# A minibinder for a Pseudomonas type III secretion protein

Target, a type III secretion protein from Pseudomonas: MLASRSLTLTPNRSTVNEPLLRREVLAQSLLAEELLDDARAQAQAIFDTAQAEVQALRQRCEAEARAEVWKQAQGLLDDLRQQREVTLASIVEAAQELVQQALEIVLDELPDDKKVSAVLRQLTLAISNEESALIYCHPDQLTQLAHSLQEQGQRGWTLRGEPSLAPDALSLRTEQGDFSLSWSALQQHIWP

Starting binder: MSEEELRRRARRYLDELVRAVMDILFSGRYSLEEMGRLVRREAKRAIEEIARAFVEYFREQRR

Predicted complex (target, then binder):
Amino acid sequence: MLASRSLTLTPNRSTVNEPLLRREVLAQSLLAEELLDDARAQAQAIFDTAQAEVQALRQRCEAEARAEVWKQAQGLLDDLRQQREVTLASIVEAAQELVQQALEIVLDELPDDKKVSAVLRQLTLAISNEESALIYCHPDQLTQLAHSLQEQGQRGWTLRGEPSLAPDALSLRTEQGDFSLSWSALQQHIWP
Amino acid sequence: MSEEELRRRARRYLDELVRAVMDILFSGRYSLEEMGRLVRREAKRAIEEIARAFVEYFREQRR
Repeated sequence: MLASRSLTLTPNRSTVNEPLLRREVLAQSLLAEELLDDARAQAQAIFDTAQAEVQALRQRCEAEARAEVWKQAQGLLDDLRQQREVTLASIVEAAQELVQQALEIVLDELPDDKKVSAVLRQLTLAISNEESALIYCHPDQLTQLAHSLQEQGQRGWTLRGEPSLAPDALSLRTEQGDFSLSWSALQQHIWP
Repeated sequence: MSEEELRRRARRYLDELVRAVMDILFSGRYSLEEMGRLVRREAKRAIEEIARAFVEYFREQRR
């Protein structure tokens, strides 16, 4: 786009011999200024292009860096999630082991009189409608079992020693049939 | 929570388990099948409480 510009000449003299020379000098000067302006415009365009290319490169490098950081971060987050699940499972296993040990202590270390009383109570529940029964127990348990029967108020039940029975076992003979239970069987059913 | 508090809470939950199991076994109110079900339920409850206490302990140790 050509810009129209007025040149202001000084109002004073101009020699006739000089007008052509002045006109040629002005034309050459205007052409030189136009060439310089074009050169400056090209230099500015090169600089602007280079700056845009640097900015585009910086933006691509930043995007690639953000993507790589996110990829590695996602990998770390997935690893942490998996590690948390393994840790939680290990905590549950430790709690299970503590509870297992507590139950083993309770079930295995009870005094024999408590074990026999528990077995007797379960047999009593199973045949609660029987008014008479014959109980067989190991001879070593006769005194304790007699005490337990008295505490429960069982009057029609007769005790008899049977050396072939395990010390933790009771056997009942009733009109409905024979029933047998041991602490070992009870324990195995409660907590296998 | 501190390690001492963790141990105290775990002991309390185990003591509660033992007392509950003793009541189940010796109350005379439960059949053998019911005793097994109730003991397993109490054990599960104790495991969950102890595991929760461990989780709280390890979470606080991270910061």

All structures and binding changes here were computed, not measured, and reflect how a structure prediction model rated each variant's interface.

## Around the target's His189

Design 1 made the swaps G36V and A46D in the starting binder, the first baseline. All told, the variant was predicted to bind more weakly. In the binder's helix 2, Gly36 had grazed the target's His189 and Ile190, and Ala46 the target's Val99. The variant had no reliable pose. Branched valine may have crowded a tight spot, or aspartate may have put a charge against a nonpolar surface.

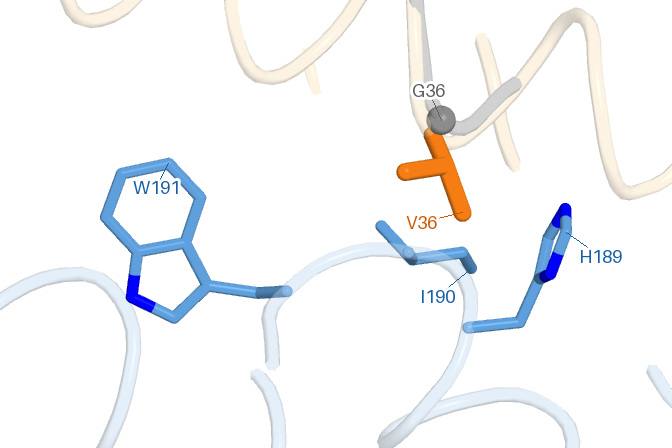
G36V laid onto the earlier pose near the target's His189, Ile190 and Trp191, with the old side chain gray, the new one orange and target residues blue. Throughout, dashed lines are the polar contacts of just the one model drawn; the text follows the consensus of the predictions, so the two can differ.

Design 2 combined V18G, L32M and E33D. In the prediction it far outperformed the baseline, and so replaced it. In the binder's helix 2, Met32 kept leucine's packing against the target's Leu186 and His189 and added Gln122 and Leu181, though the backbone hydrogen bonds there disappeared. Asp33 formed a hydrogen bond to the target's His189, which the longer glutamate had only brushed. In helix 1, Gly18 gave up valine's contact with the target's Val106. The new contacts offered a plausible explanation, but no swap was tested alone.

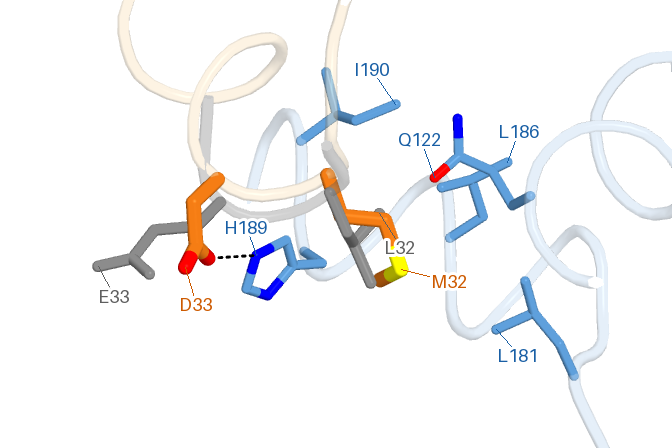
L32M and E33D with the target's Gln122, Leu181, Leu186, His189 and Ile190.

## Nonpolar positions along both helices

Design 3 tried L17G, L25F and F58Y, which seemed to diminish predicted affinity greatly. The binder's Leu17 had rested on the target's Leu103 and its Phe58 on Ile91, while its Leu25 lay loosely among Leu107, Leu110, Trp183 and Ile190. The model could not place the variant with confidence. Glycine removed a packing side chain and tends to destabilize helices, and a rigid ring at position 25 may not have fitted.

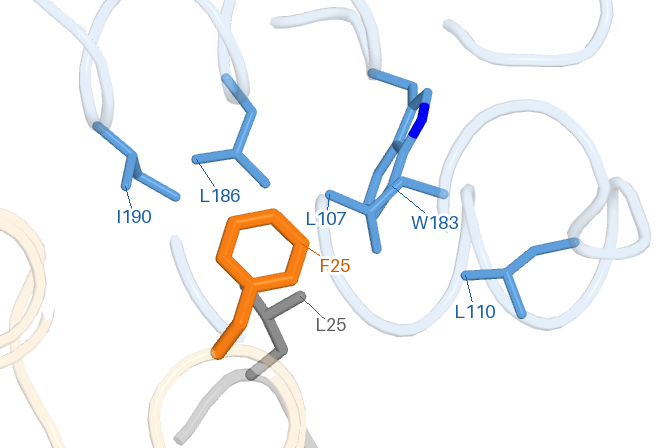
L25F among the target's Leu107, Leu110, Trp183, Leu186 and Ile190.

Design 4 introduced D33N, V39K and I47N, and the computed verdict was a severe impairment. The binder's Asp33 had bonded to the target's His189, its Val39 had packed against Ile190, and its Ile47 against Ala95, Gln96 and Val99. No dependable pose emerged. Asparagine can still form hydrogen bonds, so the likelier cost was placing lysine and asparagine on the largely nonpolar patches at positions 39 and 47.

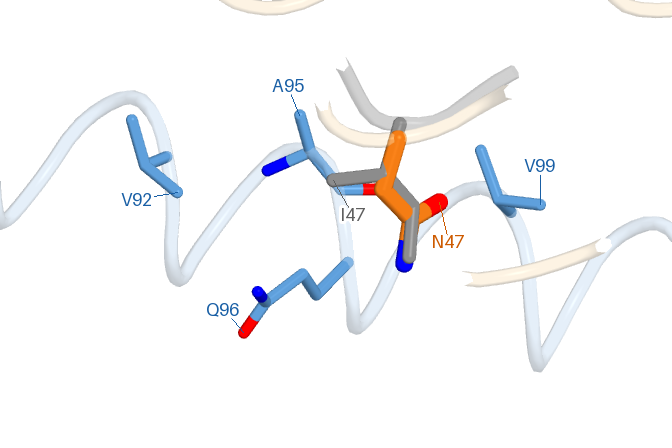
I47N beside the target's Val92, Ala95, Gln96 and Val99.

In design 5, the swaps M32S and A51L sharply reduced modelled affinity. The binder's Met32 had nestled among the target's Gln122, Leu181, Leu186 and His189, and its Ala51 had lightly touched Ile91, Val92 and Ala95. The variant's placement was uncertain. Serine was probably too small and polar to replace methionine, and leucine may have pushed helix 2 away from the target.

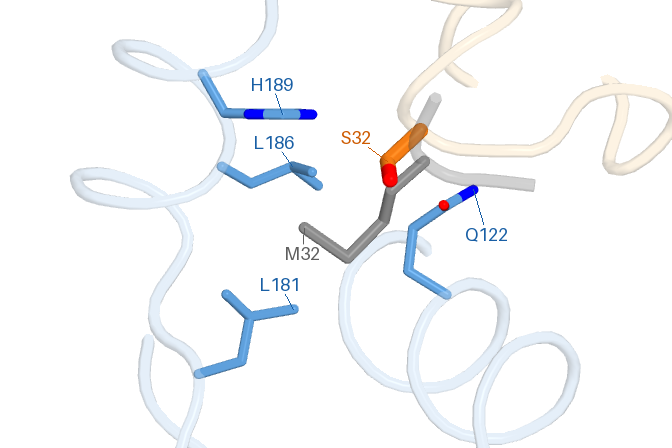
M32S with the target's Gln122, Leu181, Leu186 and His189.

Introducing L14V and M22T into helix 1, in design 6, was predicted to lower binding substantially. The binder's position 14 moved from the target's Val99 and Ala102 to Leu98. Thr22 only skimmed the target's Val106, whereas methionine had packed against Leu110. The target's Leu98 also traded the binder's Phe54 for Ile50. Both new residues were shorter and branched near the backbone, which may have cost reach and helix stability.

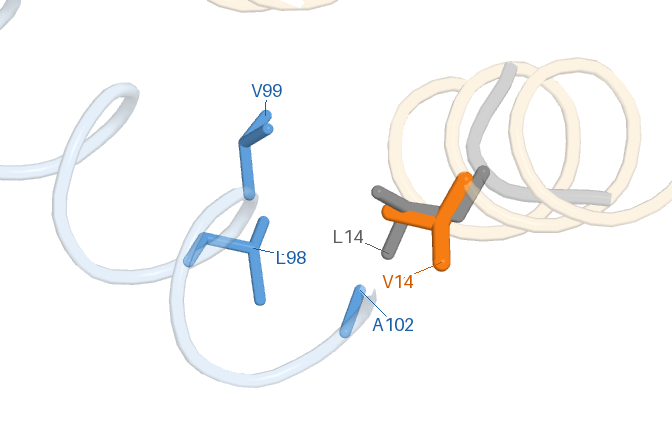
L14V near the target's Leu98, Val99 and Ala102.

Design 7 carried A46V and I50N. Overall, it was expected to bind far more weakly than the baseline. The binder's Ala46 had been just within reach of the target's Val99, and its Ile50 had packed against Ala95. No trustworthy pose was found. Asparagine may have left a polar group without a partner, or valine may have been too bulky at position 46.

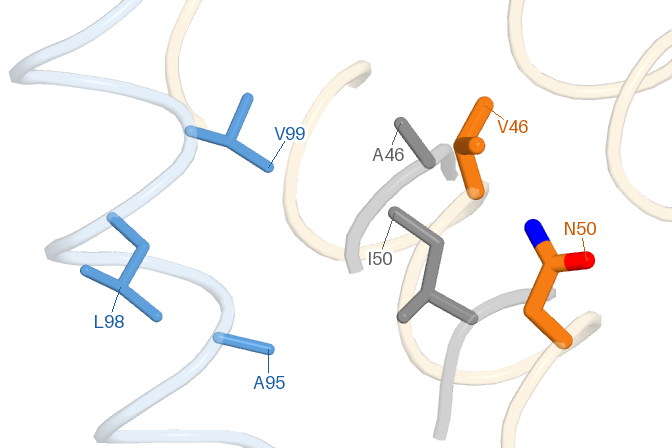
I50N and A46V facing the target's Ala95, Leu98 and Val99.

Design 8 paired M22F with F58E and underperformed the baseline in the prediction. The binder's Phe22 met the target's Leu110, as methionine had. Near the end of helix 2, however, Glu58 hardly reached the target's Ile91, which the ring had covered. The binder's Val55 also lost Ile91, and its Phe54 lost Leu98. This pointed to a charged residue loosening a nonpolar cluster, although M22F could not be cleared.

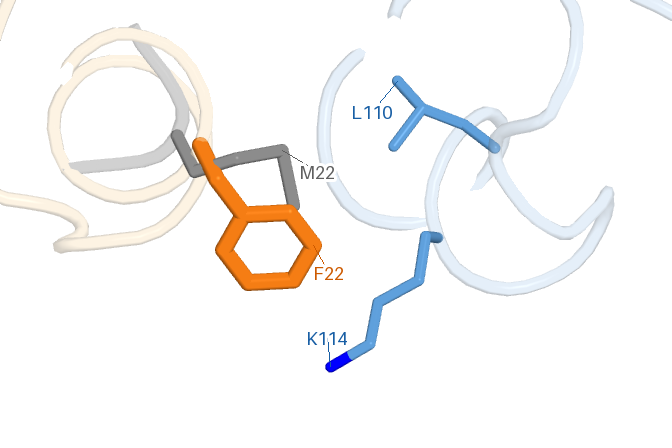
M22F next to the target's Leu110 and Lys114.

Design 9 made the swaps L17K, L25Y and Y30T, which appeared to cut computed affinity heavily. The binder's Leu17 had lain against the target's Leu103, its Leu25 near Trp183 and Ile190, and its loop residue Tyr30 had made a backbone hydrogen bond to Gln122. The pose was unresolved. As in design 3, positions 17 and 25 changed together, so lost nonpolar packing and an oversized ring both remained possible causes.

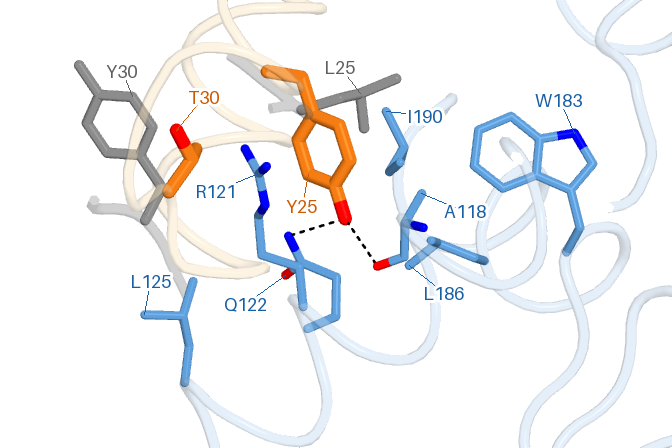
L25Y and Y30T with the target's Ala118, Arg121, Gln122, Leu125, Trp183, Leu186 and Ile190.

## Helix 1 and the aromatic side chains

Design 10 introduced L14E and M22L, and the predicted verdict was an improvement, making it the new baseline. The binder's Glu14 kept the target's Ala102 but released Val99. Leu22 retained the target's Leu110 and added Val106. Elsewhere, the binder's Leu17, Val21 and Leu25 picked up Val99, Leu103 and Ile190 respectively, while its Val39 slipped off Ile190. Helix 1 seemed to sit more snugly, perhaps because glutamate and leucine favor helices more than the valine and threonine of design 6.

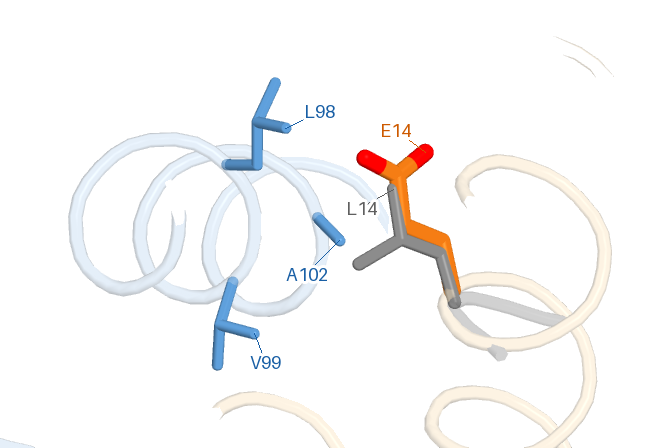
L14E beside the target's Leu98, Val99 and Ala102.

In design 11, the swaps F26Y, Y30A and F54H greatly reduced predicted affinity. The binder's Phe26 had packed against the target's Leu110, Lys114 and Ala118, its Tyr30 backbone had bonded to Gln122, and its Phe54 had covered Ile91, Ala94 and Leu98. The model settled on no convincing pose. Both phenylalanines became more polar rings, which probably suited those surfaces less well, and removing the tyrosine may have disturbed the loop.

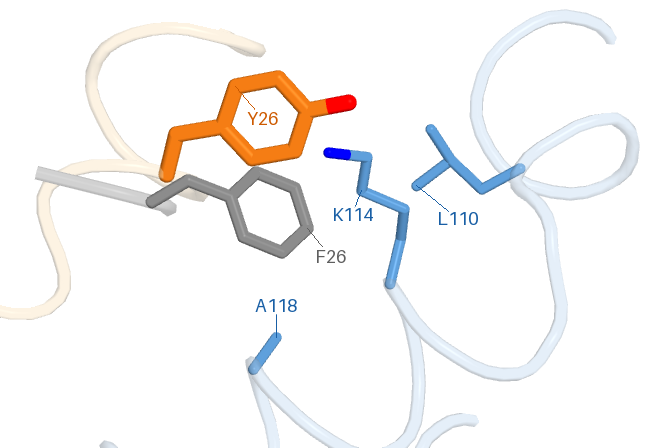
F26Y with the target's Leu110, Lys114 and Ala118.

## Helix 2 from the target's Gln122 to Ile91

Introducing L17V, M32L and V55A in design 12 left modelled binding about the same, and the baseline stayed. The binder's Val17 held the target's Leu103 but lost Val99. Leu32 lost Leu181 while keeping Gln122, Leu186 and His189. Ala55 only grazed the target's Ile91, but the binder's Ala51 gained Val92. Modest nonpolar exchanges thus seemed tolerable, and methionine at position 32 was probably not the whole explanation for design 2.

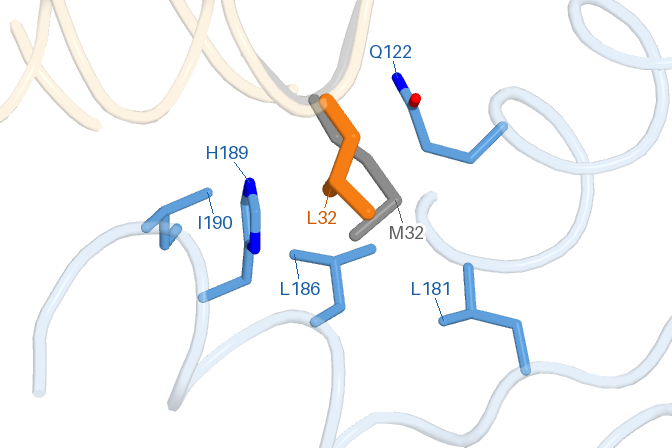
M32L among the target's Gln122, Leu181, Leu186, His189 and Ile190.

Design 13 carried V39Y and A51M. Taken together, they were predicted to weaken binding drastically. The binder's Val39 had just touched the target's Ile190 and Trp191, and its Ala51 had just touched Ile91 and Ala95. The variant could not be reliably positioned. A light contact did not necessarily mean spare room, and either larger side chain may have wedged the proteins apart.

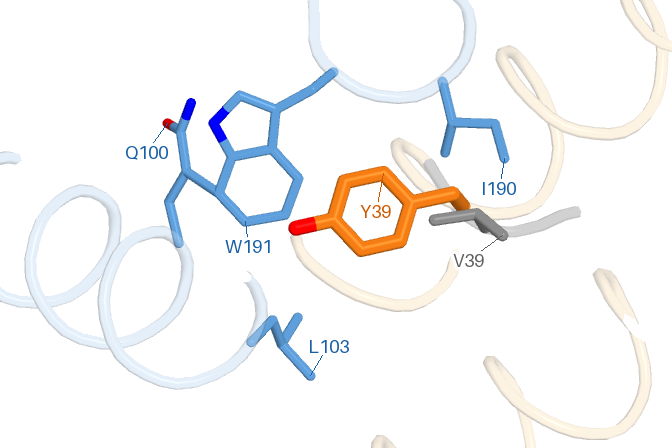
V39Y near the target's Gln100, Leu103, Ile190 and Trp191.

Design 14 combined G36A and I47T. It was computed to outperform the baseline and took its place. The binder's Ala36 packed against the target's His189 and Ile190, where glycine had only brushed Ile190. Thr47 kept the target's Ala95 and Gln96 but lost Val99. Alanine's methyl group plausibly filled a small gap and steadied the helix without the bulk of the valine in design 1. Threonine, unlike the asparagine in design 4, preserved isoleucine's branched shape.

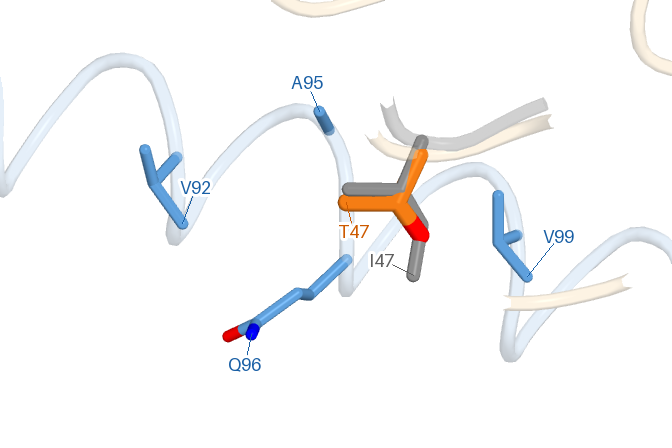
I47T facing the target's Val92, Ala95, Gln96 and Val99.

Design 15 tried E14L, T47I and R63S, which seemed to diminish predicted affinity, so they were dropped. The binder's Leu14 and Ile47 both regained the target's Val99, while terminal position 63 made no lasting contact either way. The contacts did not explain the decline, but restoring nonpolar packing was evidently no guarantee of a better prediction.

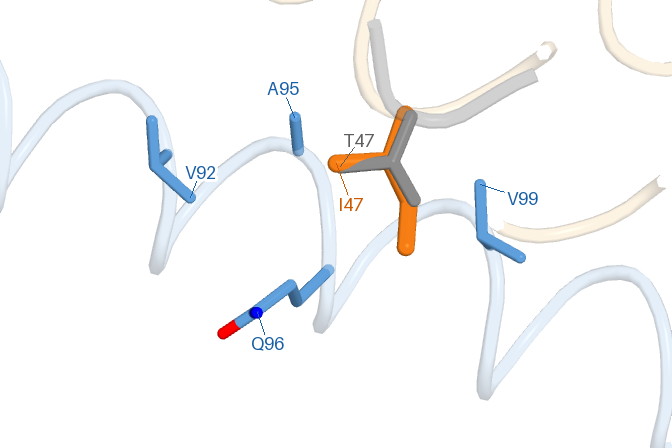
T47I with the target's Val92, Ala95, Gln96 and Val99.

Design 16 introduced Y30A, A43V and F54Y, and the modelled verdict was a large impairment. The binder's Ala30 kept the backbone hydrogen bond to the target's Gln122, and its Phe26 gained one to Arg121. Val43 added the target's Val99 to Trp191. However, Tyr54 retained only Ile91, losing Ala94, Ala95 and Leu98, and the binder's Leu17 lost Val99 and Leu103. The new hydroxyl may have suited that nonpolar patch poorly, or Val43 may have displaced Leu17.

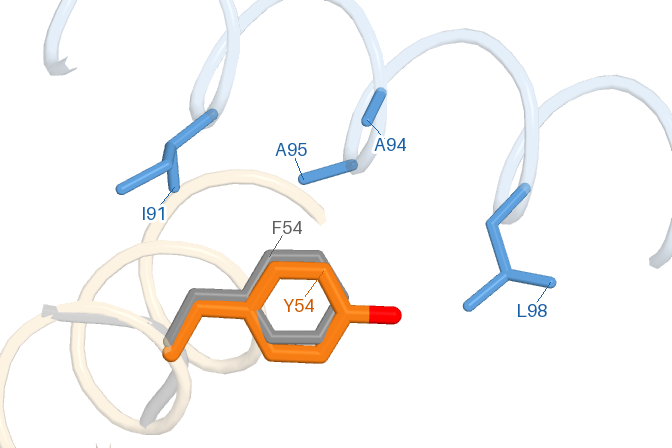
F54Y against the target's Ile91, Ala94, Ala95 and Leu98.

## What the predictions favor

Design 14 was the best overall, with a confidently modelled interface and far stronger predicted binding than the start. It carried L14E, V18G, M22L, L32M, E33D, G36A and I47T.

Its sequence: MSEEELRRRARRYEDELGRAVLDILFSGRYSMDEMARLVRREAKRATEEIARAFVEYFREQRR

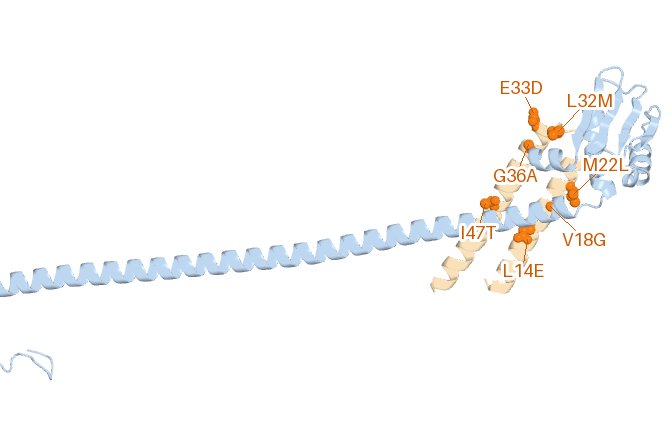
The final complex, with the target pale blue, the binder pale orange and side chains that differ from the start as orange spheres.

The predictions favored a mostly nonpolar face along the target's helix from Ile91 to Leu107. On the binder, this meant aliphatic residues at 17, 21 and 50, leucine at 22, and phenylalanines at 54 and 58 over the target's Ile91. The binder's Phe26 covered the target's Leu110, Lys114 and Ala118. Glutamate at 14 and threonine at 47 showed that some polarity could be accommodated.

Around the target's Gln122 and its Leu186 to Trp191 stretch, the preferred binders had leucine at 25, methionine or leucine at 32, aspartate at 33 to bond with His189, and alanine at 36. Met35, Arg40 and Ala43 of the binder also packed there but were not tested individually.

The predictions argued against rings at binder position 25, larger residues at 39, 43, 46 and 51, glycine or lysine at 17, and polar replacements at 26, 32, 50, 54 and 58. Because every design changed several residues at once, each of these preferences remains an inference.